Mutations in a nanobody against a DUF4286 family protein

The target is a DUF4286 family protein from Planctomycetota, and the binder is a nanobody; both are numbered sequentially along the chains shown.

Target sequence: MPRVSYTVTATLPDQPTRLDFVRWLKQGHTDAVICGGAASVEIVVIEEPASPPMVQVRYVFPDRTAYDRYVQHFAPALRAEGLRMFGPEKGVSMSRHLGTIQ

Starting binder sequence: QVQLQESGGGLVQAGGSLRLSCKASGITSSIAKTTWYRQAPGKERELVALIFDTGVKNTVDSVKGRFTISRDNVQNTVYLEMNNLKPEDTAVYYCNAYSSASERYYWGQGTQVTVSS

Modelled complex:
Amino acid sequence: MPRVSYTVTATLPDQPTRLDFVRWLKQGHTDAVICGGAASVEIVVIEEPASPPMVQVRYVFPDRTAYDRYVQHFAPALRAEGLRMFGPEKGVSMSRHLGTIQ
Amino acid sequence: QVQLQESGGGLVQAGGSLRLSCKASGITSSIAKTTWYRQAPGKERELVALIFDTGVKNTVDSVKGRFTISRDNVQNTVYLEMNNLKPEDTAVYYCNAYSSASERYYWGQGTQVTVSS
């Protein structure tokens, strides 16, 4: 079964919020997604375009079954955590893309 | 604020068992997630297991079937039951808690686990 790419793109209102988001991701949030079934993660600060400030969190899951288990059992709690910390009231927006790695 | 204290480490022979405890104090009702990490000498800290306040939990593949994470909400304690211990499990074990109220992660000071061959 092919690997799955799951990418979260966050648009932040300013650089301090982006730095806080990266710190928060590193302190335990992405580790929890790994524990929930992702095989790897990359936290990418987008430099071009320079504005708005953006971060991509790029996860790879070993297959679609692993991703589906993550979504069923882990994603609700982890997405709620992210919404509390970095939600629309803080000027943050997020988009998500799911794909099959060729 | 949240304070964490690990206990239960020690010296054990290979094949043996230990139960680690992570006791939380302070504003413990706000803890949304507790995670066990370990760090062996010369290595990076690595994730071992996690448990959410909802009861959802998991362990990493390298310890699956041997380690179990659990929580006692009355005692405000998260446990890591470690069975069939191997020398490669030797490390300092740390607990980590995320508080939704303070929006912060908190660390304990660690407990040493040494598994002799």

Structures and binding effects alike are computed, the latter from a model's score of the interface, and nothing here is measured.

1. What happens when the starting nanobody takes F52Q in CDR2 plus Y98K in CDR3? Result: the predicted effect is strongly negative, and the start remains the running best. In the start, the binder's Phe52 packs against target Phe74, Ala77 and Leu78, while its Tyr98 lies against target Glu81 and Met85. The mutant's modelled pose is too uncertain to read new contacts from. Placing polar Gln52 by a greasy patch is a plausible cost, but the two mutations are not separated.

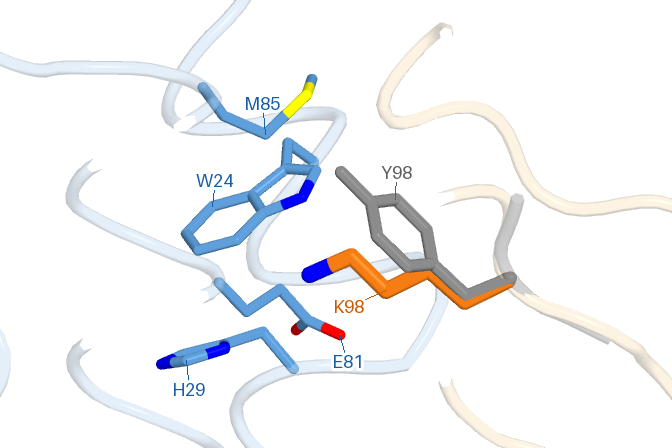
Y98K laid onto the earlier design's pose, with the old side chain gray, the new one orange and target residues Trp24, His29, Glu81 and Met85 blue. These views use one predicted model apiece and draw its polar contacts as dashes; some don't hold up in repeat predictions, and the text doesn't count them.

2. How does the start respond to L50P + Y98G + Y105F, one mutation in CDR2 and two in CDR3? Result: computed binding goes down by a large margin, so the start stays in place. Before the change, the binder's Leu50 packs on target Ala32 and Cys35, and its Tyr105 packs on Gln27 and Gly28 while hydrogen-bonding to the backbone of His29. Again the model gives no reliable new pose. Gly98 has no side chain to cover Glu81 and Met85, which may contribute, though the trio cannot be untangled.

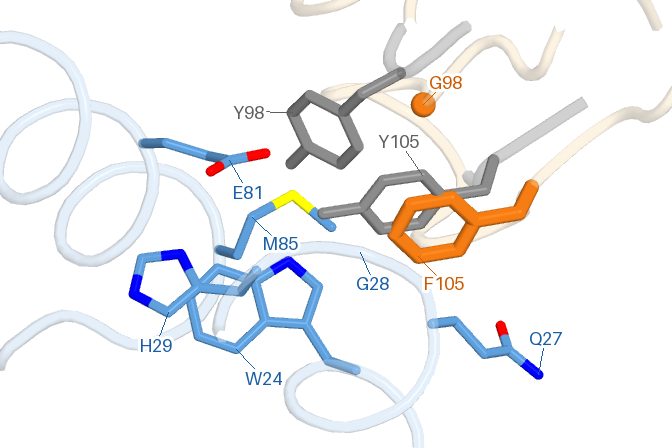
Y98G and Y105F, shown with target residues Trp24, Gln27, Gly28, His29, Glu81 and Met85.

3. What does the mutant S30G + Y98F do, with one mutation in CDR1 and one in CDR3? Result: it is superior by the score, a plain gain, and becomes the running best. Position 30 has no steady contact with the target before or after. Phe98 keeps the packing of Tyr98 on target Glu81 and Met85 but drops the hydroxyl; a less polar ring may suit Met85 better. The binder's Lys33 loses its packing on Ala32 yet keeps its salt bridge with Glu81. The pair shares the credit.

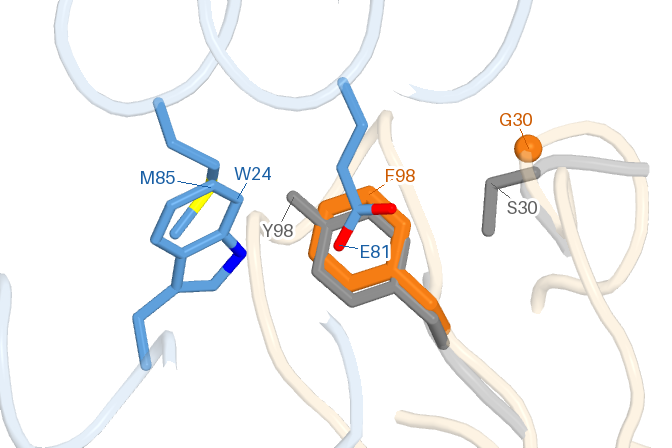
S30G and Y98F, shown with target residues Trp24, Glu81 and Met85.

4. Starting from that running best, what follows from T59Y + Y105R, in CDR2 and CDR3? Result: the modelled interaction gets much weaker, and the mutant is not kept. Residue 59 only grazes target Cys35 in either form. Arg105 looks well occupied: it packs on Trp24, hydrogen-bonds to the backbone of Gln27 and forms a salt bridge with Glu81. However, the binder's Tyr37 loses its hydrogen bond and packing at Asp31. These contacts do not fully explain so large a drop.

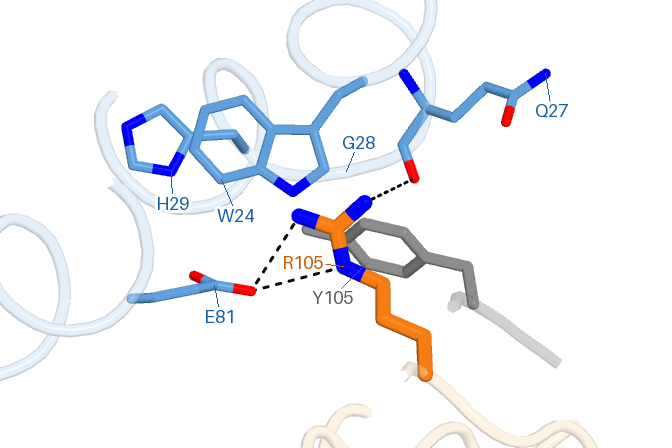
Y105R, shown with target residues Trp24, Gln27, Gly28, His29 and Glu81.

5. And if the running best instead carries K33I + N96H + Y105H, spanning CDR1 and CDR3? Result: the mutant is computed to be highly unfavorable and is set aside. Lys33 had a salt bridge with target Glu81; Ile33 merely packs there, and the lost charge pairing is a likely cost. His96 touches Gln27 as lightly as Asn96 did. His105 has only slight contact with Trp24 and Gln27, where Tyr105 had packed on Gln27 and Gly28 and hydrogen-bonded to Glu81 and the His29 backbone.

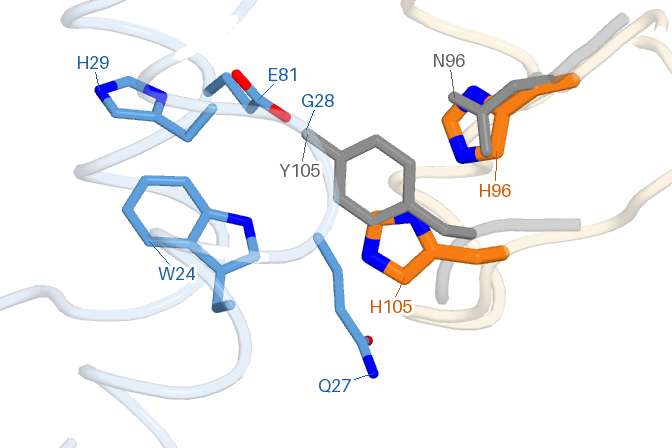
N96H and Y105H, shown with target residues Trp24, Gln27, Gly28, His29 and Glu81.

6. What is the effect of N96R + F98L + E103R, all in CDR3, on the running best? Result: computed binding goes up plainly, and all three mutations are carried forward. Arg96 gains a hydrogen bond to the backbone of target Gln27. Leu98 keeps Glu81 but gives up Met85. At 103, a salt bridge with Lys90 is exchanged for one with Glu89, along with packing on Arg84. The unchanged Tyr105 now packs on and hydrogen-bonds to Trp24. The new arginine contacts may help, but no single mutation can claim the gain.

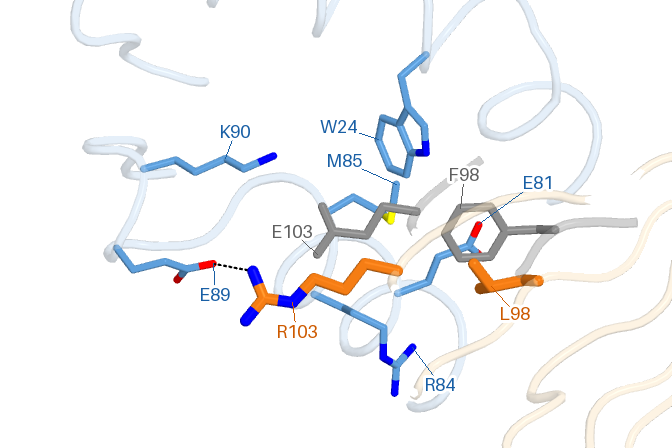
F98L and E103R, shown with target residues Trp24, Glu81, Arg84, Met85, Glu89 and Lys90.

7. How does this new running best take V56F + S100A + Y105H, in CDR2 and CDR3? Result: it is far inferior by the score, and the running best holds. Phe56 shifts its packing from target Phe74 to Ala77, and Ala100 still packs on Arg84. His105 packs on Gln27 and hydrogen-bonds to its backbone, but gives up Tyr105's contacts with Trp24, Glu81 and Met85. Losing that wider reach is one possible reason; the other two mutations may also matter.

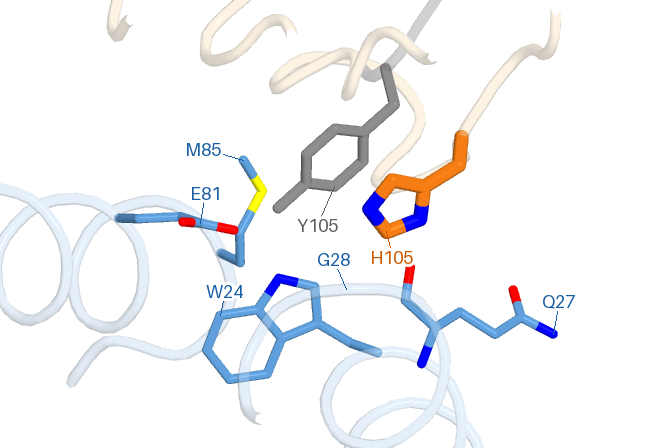
Y105H, shown with target residues Trp24, Gln27, Gly28, Glu81 and Met85.

8. What does K33Y in CDR1 do by itself? Result: the predicted effect is strongly negative, and Lys33 is retained. Tyr33 is not idle: it packs on target Ala32 and Glu81 and hydrogen-bonds to Glu81. What it lacks is the positive charge that gave Lys33 its salt bridge with that acid, which probably matters here. Elsewhere, the binder's Arg103 comes near the like-charged Lys90, and Tyr105 no longer packs on Met85.

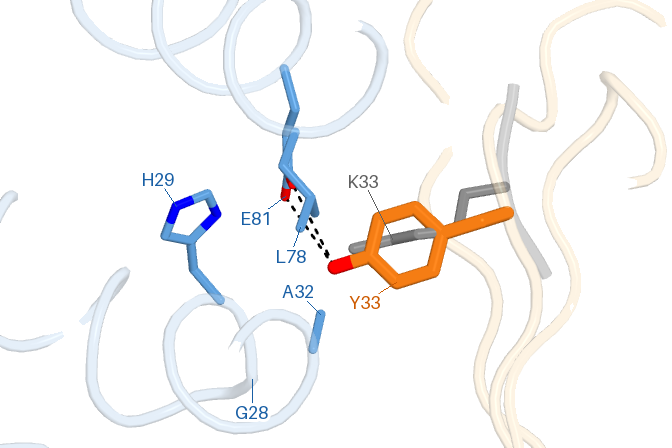
K33Y, shown with target residues Gly28, His29, Ala32, Leu78 and Glu81.

9. What if K33Y is joined by F52L in CDR2? Result: the modelled interaction gets weaker, though the penalty is smaller than for K33Y alone; the running best does not change. Tyr33 packs on target Ala32, Leu78 and Glu81, again with a hydrogen bond to Glu81 in place of a salt bridge. Leu52 packs on Phe74 and Ala77, whereas Phe52 covered Ala77 and Leu78. Leucine keeps this spot greasy, which may soften the loss without reversing it.

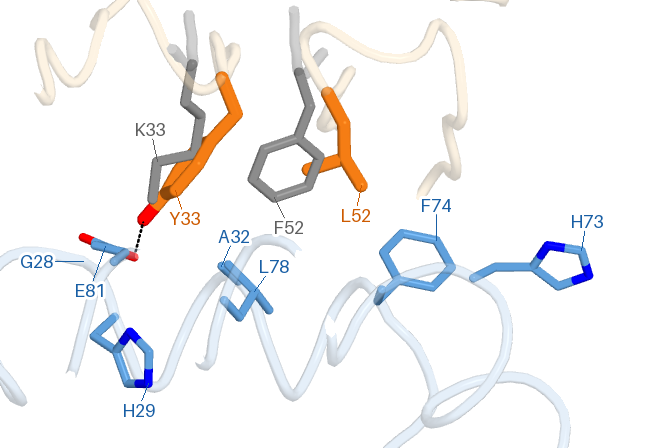
K33Y and F52L, shown with target residues Gly28, His29, Ala32, His73, Phe74, Leu78 and Glu81.

10. Can the running best accommodate K33L + K57R + L98K, one mutation in each CDR? Result: computed binding goes down heavily, so none is adopted. Leu33 finds no steady contact, ending the salt bridge with target Glu81. Arg57 also finds none, where Lys57 had just brushed Phe74. Lys98 forms its own salt bridge with Glu81 while packing on it. Moving the positive charge from 33 to 98 evidently does not rescue the prediction, although K57R is also present.

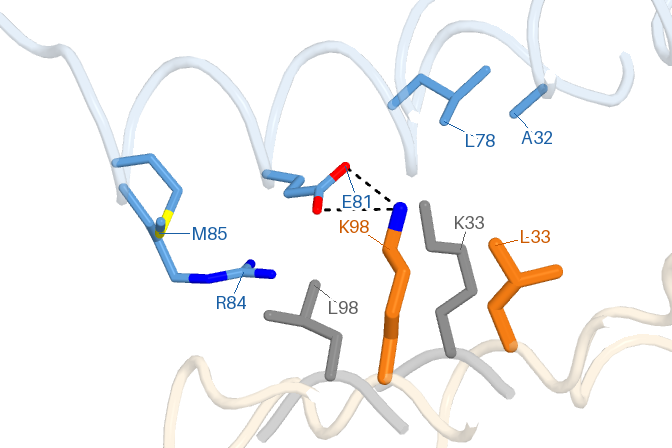
K33L and L98K, shown with target residues Ala32, Leu78, Glu81, Arg84 and Met85.

11. What comes of V56I + N58M in CDR2 together with L98I in CDR3? Result: the trio is computed to be very unfavorable and goes no further. Ile56 still packs on target Phe74. Met58 packs on Ala32, Cys35 and Phe74 but cannot keep Asn58's hydrogen bond to the Cys35 backbone, a plausible cost. Ile98 even adds Met85 to its packing on Glu81. The binder's Leu47 and Leu50 both lose packing on Cys35. Which mutation does the damage is unresolved.

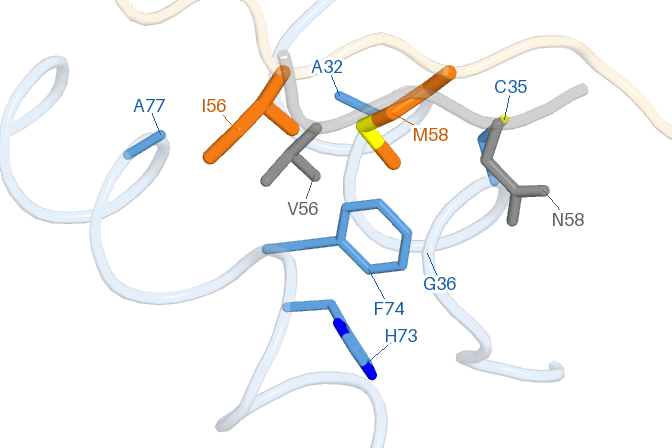
V56I and N58M, shown with target residues Ala32, Cys35, Gly36, His73, Phe74 and Ala77.

12. How does K33A + L98K + S100P, in CDR1 and CDR3, compare with the running best? Result: it is inferior by a wide margin and is dropped. Ala33 leaves target Glu81 without its salt bridge. Lys98 packs on Glu81 but sits close to Arg84, a like charge that may be unwelcome. Pro100 makes a backbone hydrogen bond to Arg84 where Ser100 had packed. The binder's Arg103 loses its salt bridge with Glu89 and nears Lys90.

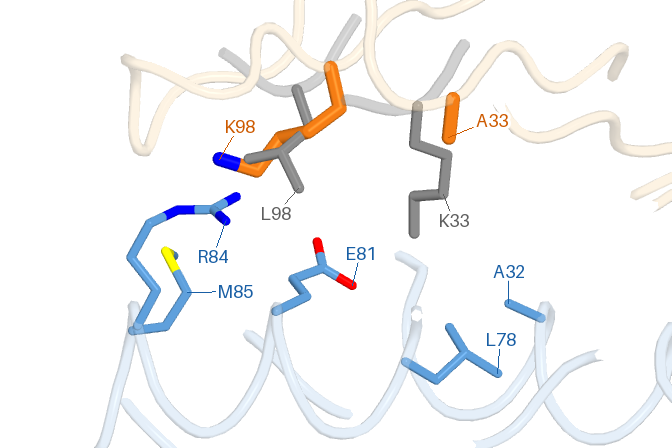
K33A and L98K, shown with target residues Ala32, Leu78, Glu81, Arg84 and Met85.

13. What does the single CDR3 mutation L98F do? Result: the predicted effect is strongly positive, and the mutant becomes the running best. Leu98 packed only on target Glu81; Phe98 packs on Glu81, Arg84 and Met85. The larger aromatic surface is a likely reason. The binder's Leu50 and Phe52 also gain packing on Phe74, and Ser100 swaps packing on Arg84 for a backbone hydrogen bond to it. The gain comes despite Arg103 losing its salt bridge with Glu89.

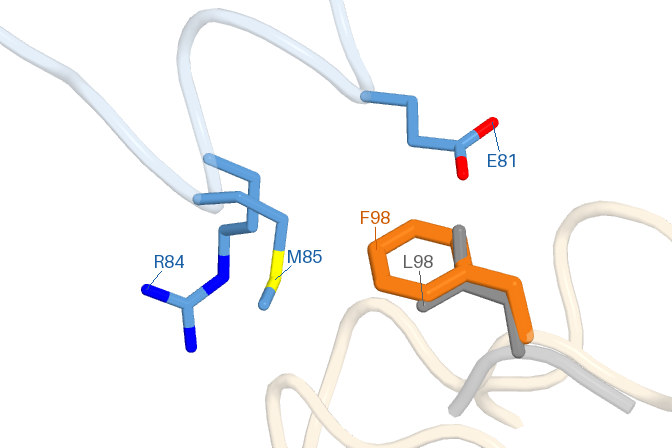
L98F, shown with target residues Glu81, Arg84 and Met85.

14. With Phe98 in place, what do F52I + V56L in CDR2 and Y105K in CDR3 bring? Result: the modelled interaction gets much weaker, and the running best stands. Ile52 barely reaches target Leu78, whereas Phe52 packed on Phe74, Ala77 and Leu78. Leu56 keeps His73 but loses Phe74. Lys105 packs on Gln27 alone, without Tyr105's contacts at Trp24, Glu81 and Met85. The loss of aromatic packing at 52 and 105 fits the drop, but the shares are unknown.

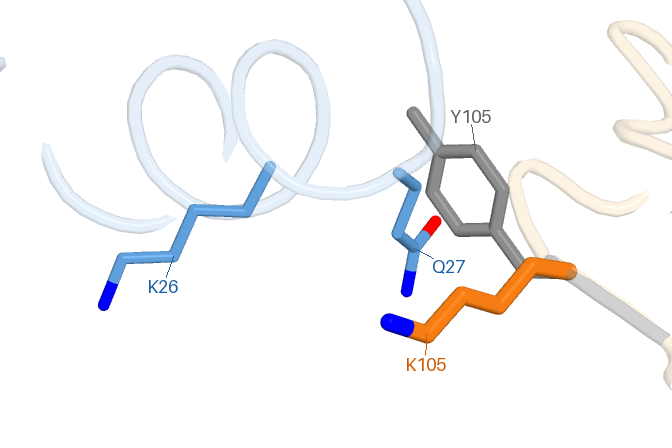
Y105K, with the old binder laid onto the new pose and target residues Lys26 and Gln27 drawn.

15. What happens when F98I is the only mutation? Result: computed binding falls sharply, so Phe98 stays. Ile98 still packs on target Glu81 and Met85 but no longer on Arg84. Arg103 even regains its salt bridge with Glu89 and moves out of the like-charge contact with Arg84, yet the prediction is far poorer. A greasy side chain alone seems insufficient here; the aromatic ring appears to matter.

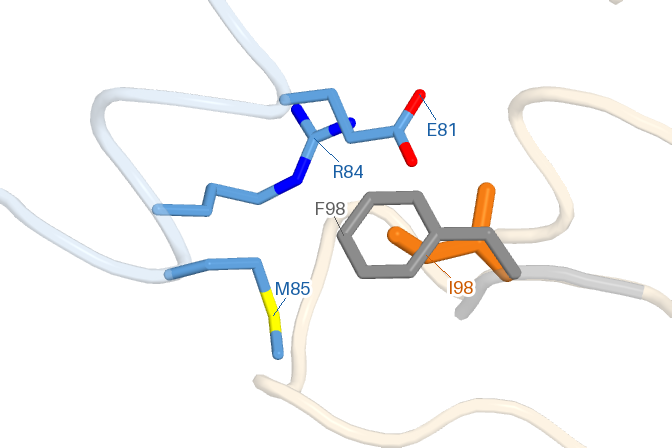
F98I, shown with target residues Glu81, Arg84 and Met85.

16. How does the running best fare with F52M in CDR2 and F98Y + R103E in CDR3? Result: the mutant is computed to be far less favorable and is not carried on. Met52 retains packing on target Phe74, Ala77 and Leu78. Tyr98 keeps Glu81 and Met85 but loses Arg84. Glu103 still packs on Arg84, without Arg103's hydrogen bond to that residue's backbone. It also removes the like charge near Arg84 and Lys90, so the contacts only partly account for the size of the loss.

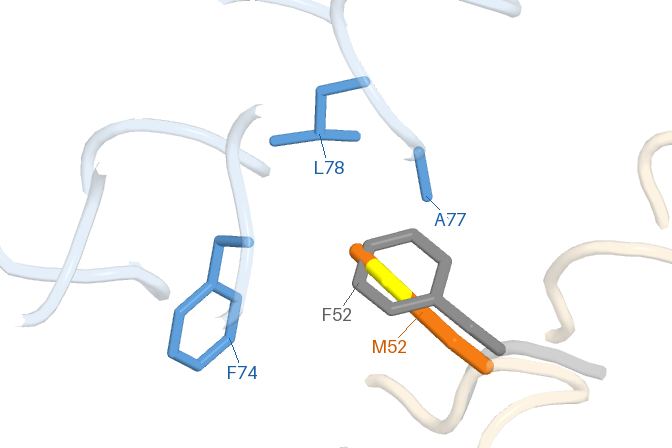
F52M, shown with target residues Phe74, Ala77 and Leu78.

17. What is the outcome of F98E + S100R + Y105L, all in CDR3? Result: the predicted effect is strongly negative, and the running best is unchanged. Glu98 sits near target Glu81, where two negative charges probably repel. Arg100 only skims Arg84, losing Ser100's backbone hydrogen bond. Leu105 scarcely meets Gln27 and forfeits the contacts of Tyr105 with Trp24, Glu81 and Met85. The three effects cannot be weighed separately.

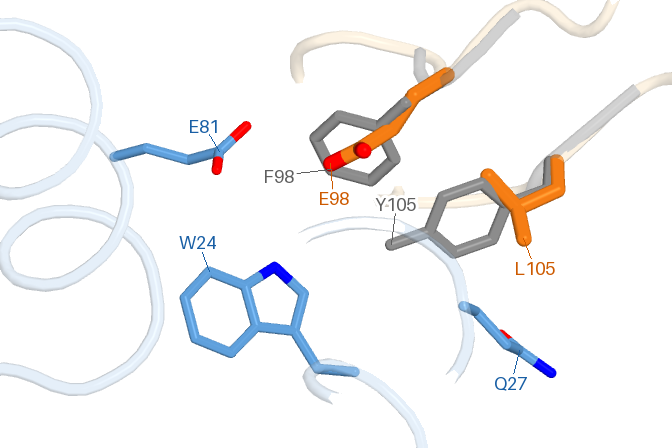
F98E and Y105L, with the old binder laid onto the new pose and target residues Trp24, Gln27 and Glu81 drawn.

The best design overall is the L98F mutant. Relative to the start it carries S30G + N96R + Y98F + E103R, and its computed binding is far superior.

Final binder sequence: QVQLQESGGGLVQAGGSLRLSCKASGITSGIAKTTWYRQAPGKERELVALIFDTGVKNTVDSVKGRFTISRDNVQNTVYLEMNNLKPEDTAVYYCRAFSSASRRYYWGQGTQVTVSS

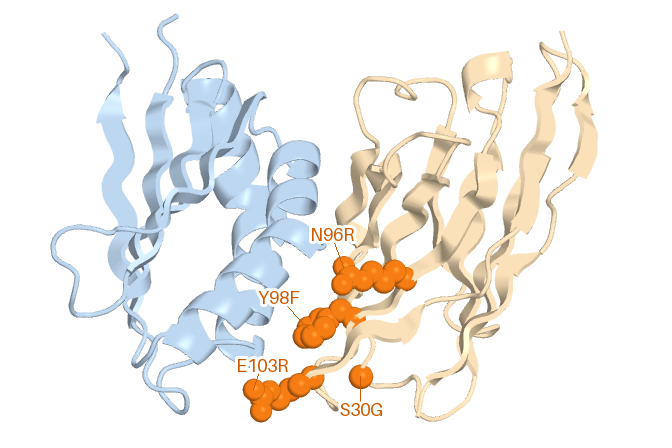
The whole final complex, with the target pale blue, the binder pale orange and the side chains that differ from the start as orange spheres.

What this target wants from a binder

The predictions most clearly favor phenylalanine at binder position 98, against target Glu81, Arg84 and Met85. Single mutations show a large gain from leucine to phenylalanine and a large loss from phenylalanine to isoleucine. Tyrosine, glycine, lysine and glutamate appear there only in unfavorable combinations.

Position 33 favors lysine, paired with target Glu81. Tyrosine alone is much poorer despite making contacts, and isoleucine, leucine and alanine all occur in failing mutants. Position 105 favors tyrosine, which combines packing with hydrogen bonding near Trp24 and Glu81. Phenylalanine, arginine, histidine, lysine and leucine all accompany large losses, but never as single mutations.

In CDR2, the safer choice is to keep Phe52 and Leu50 on the greasy patch formed by Ala32, Cys35, Phe74, Ala77 and Leu78, with Val56 beside Phe74 and Asn58 bonded to the Cys35 backbone. Replacements there always came in company, so their individual costs remain uncertain. Arginines at 96 and 103 belong to a favorable trio, but their separate value is unproven, and Arg103 ends up close to the like-charged Arg84 and Lys90.

What to avoid, on these predictions, is giving up the positive charge at 33, the aromatic ring at 98 or the tyrosine at 105. A new contact, even a salt bridge, does not by itself make up for losing them.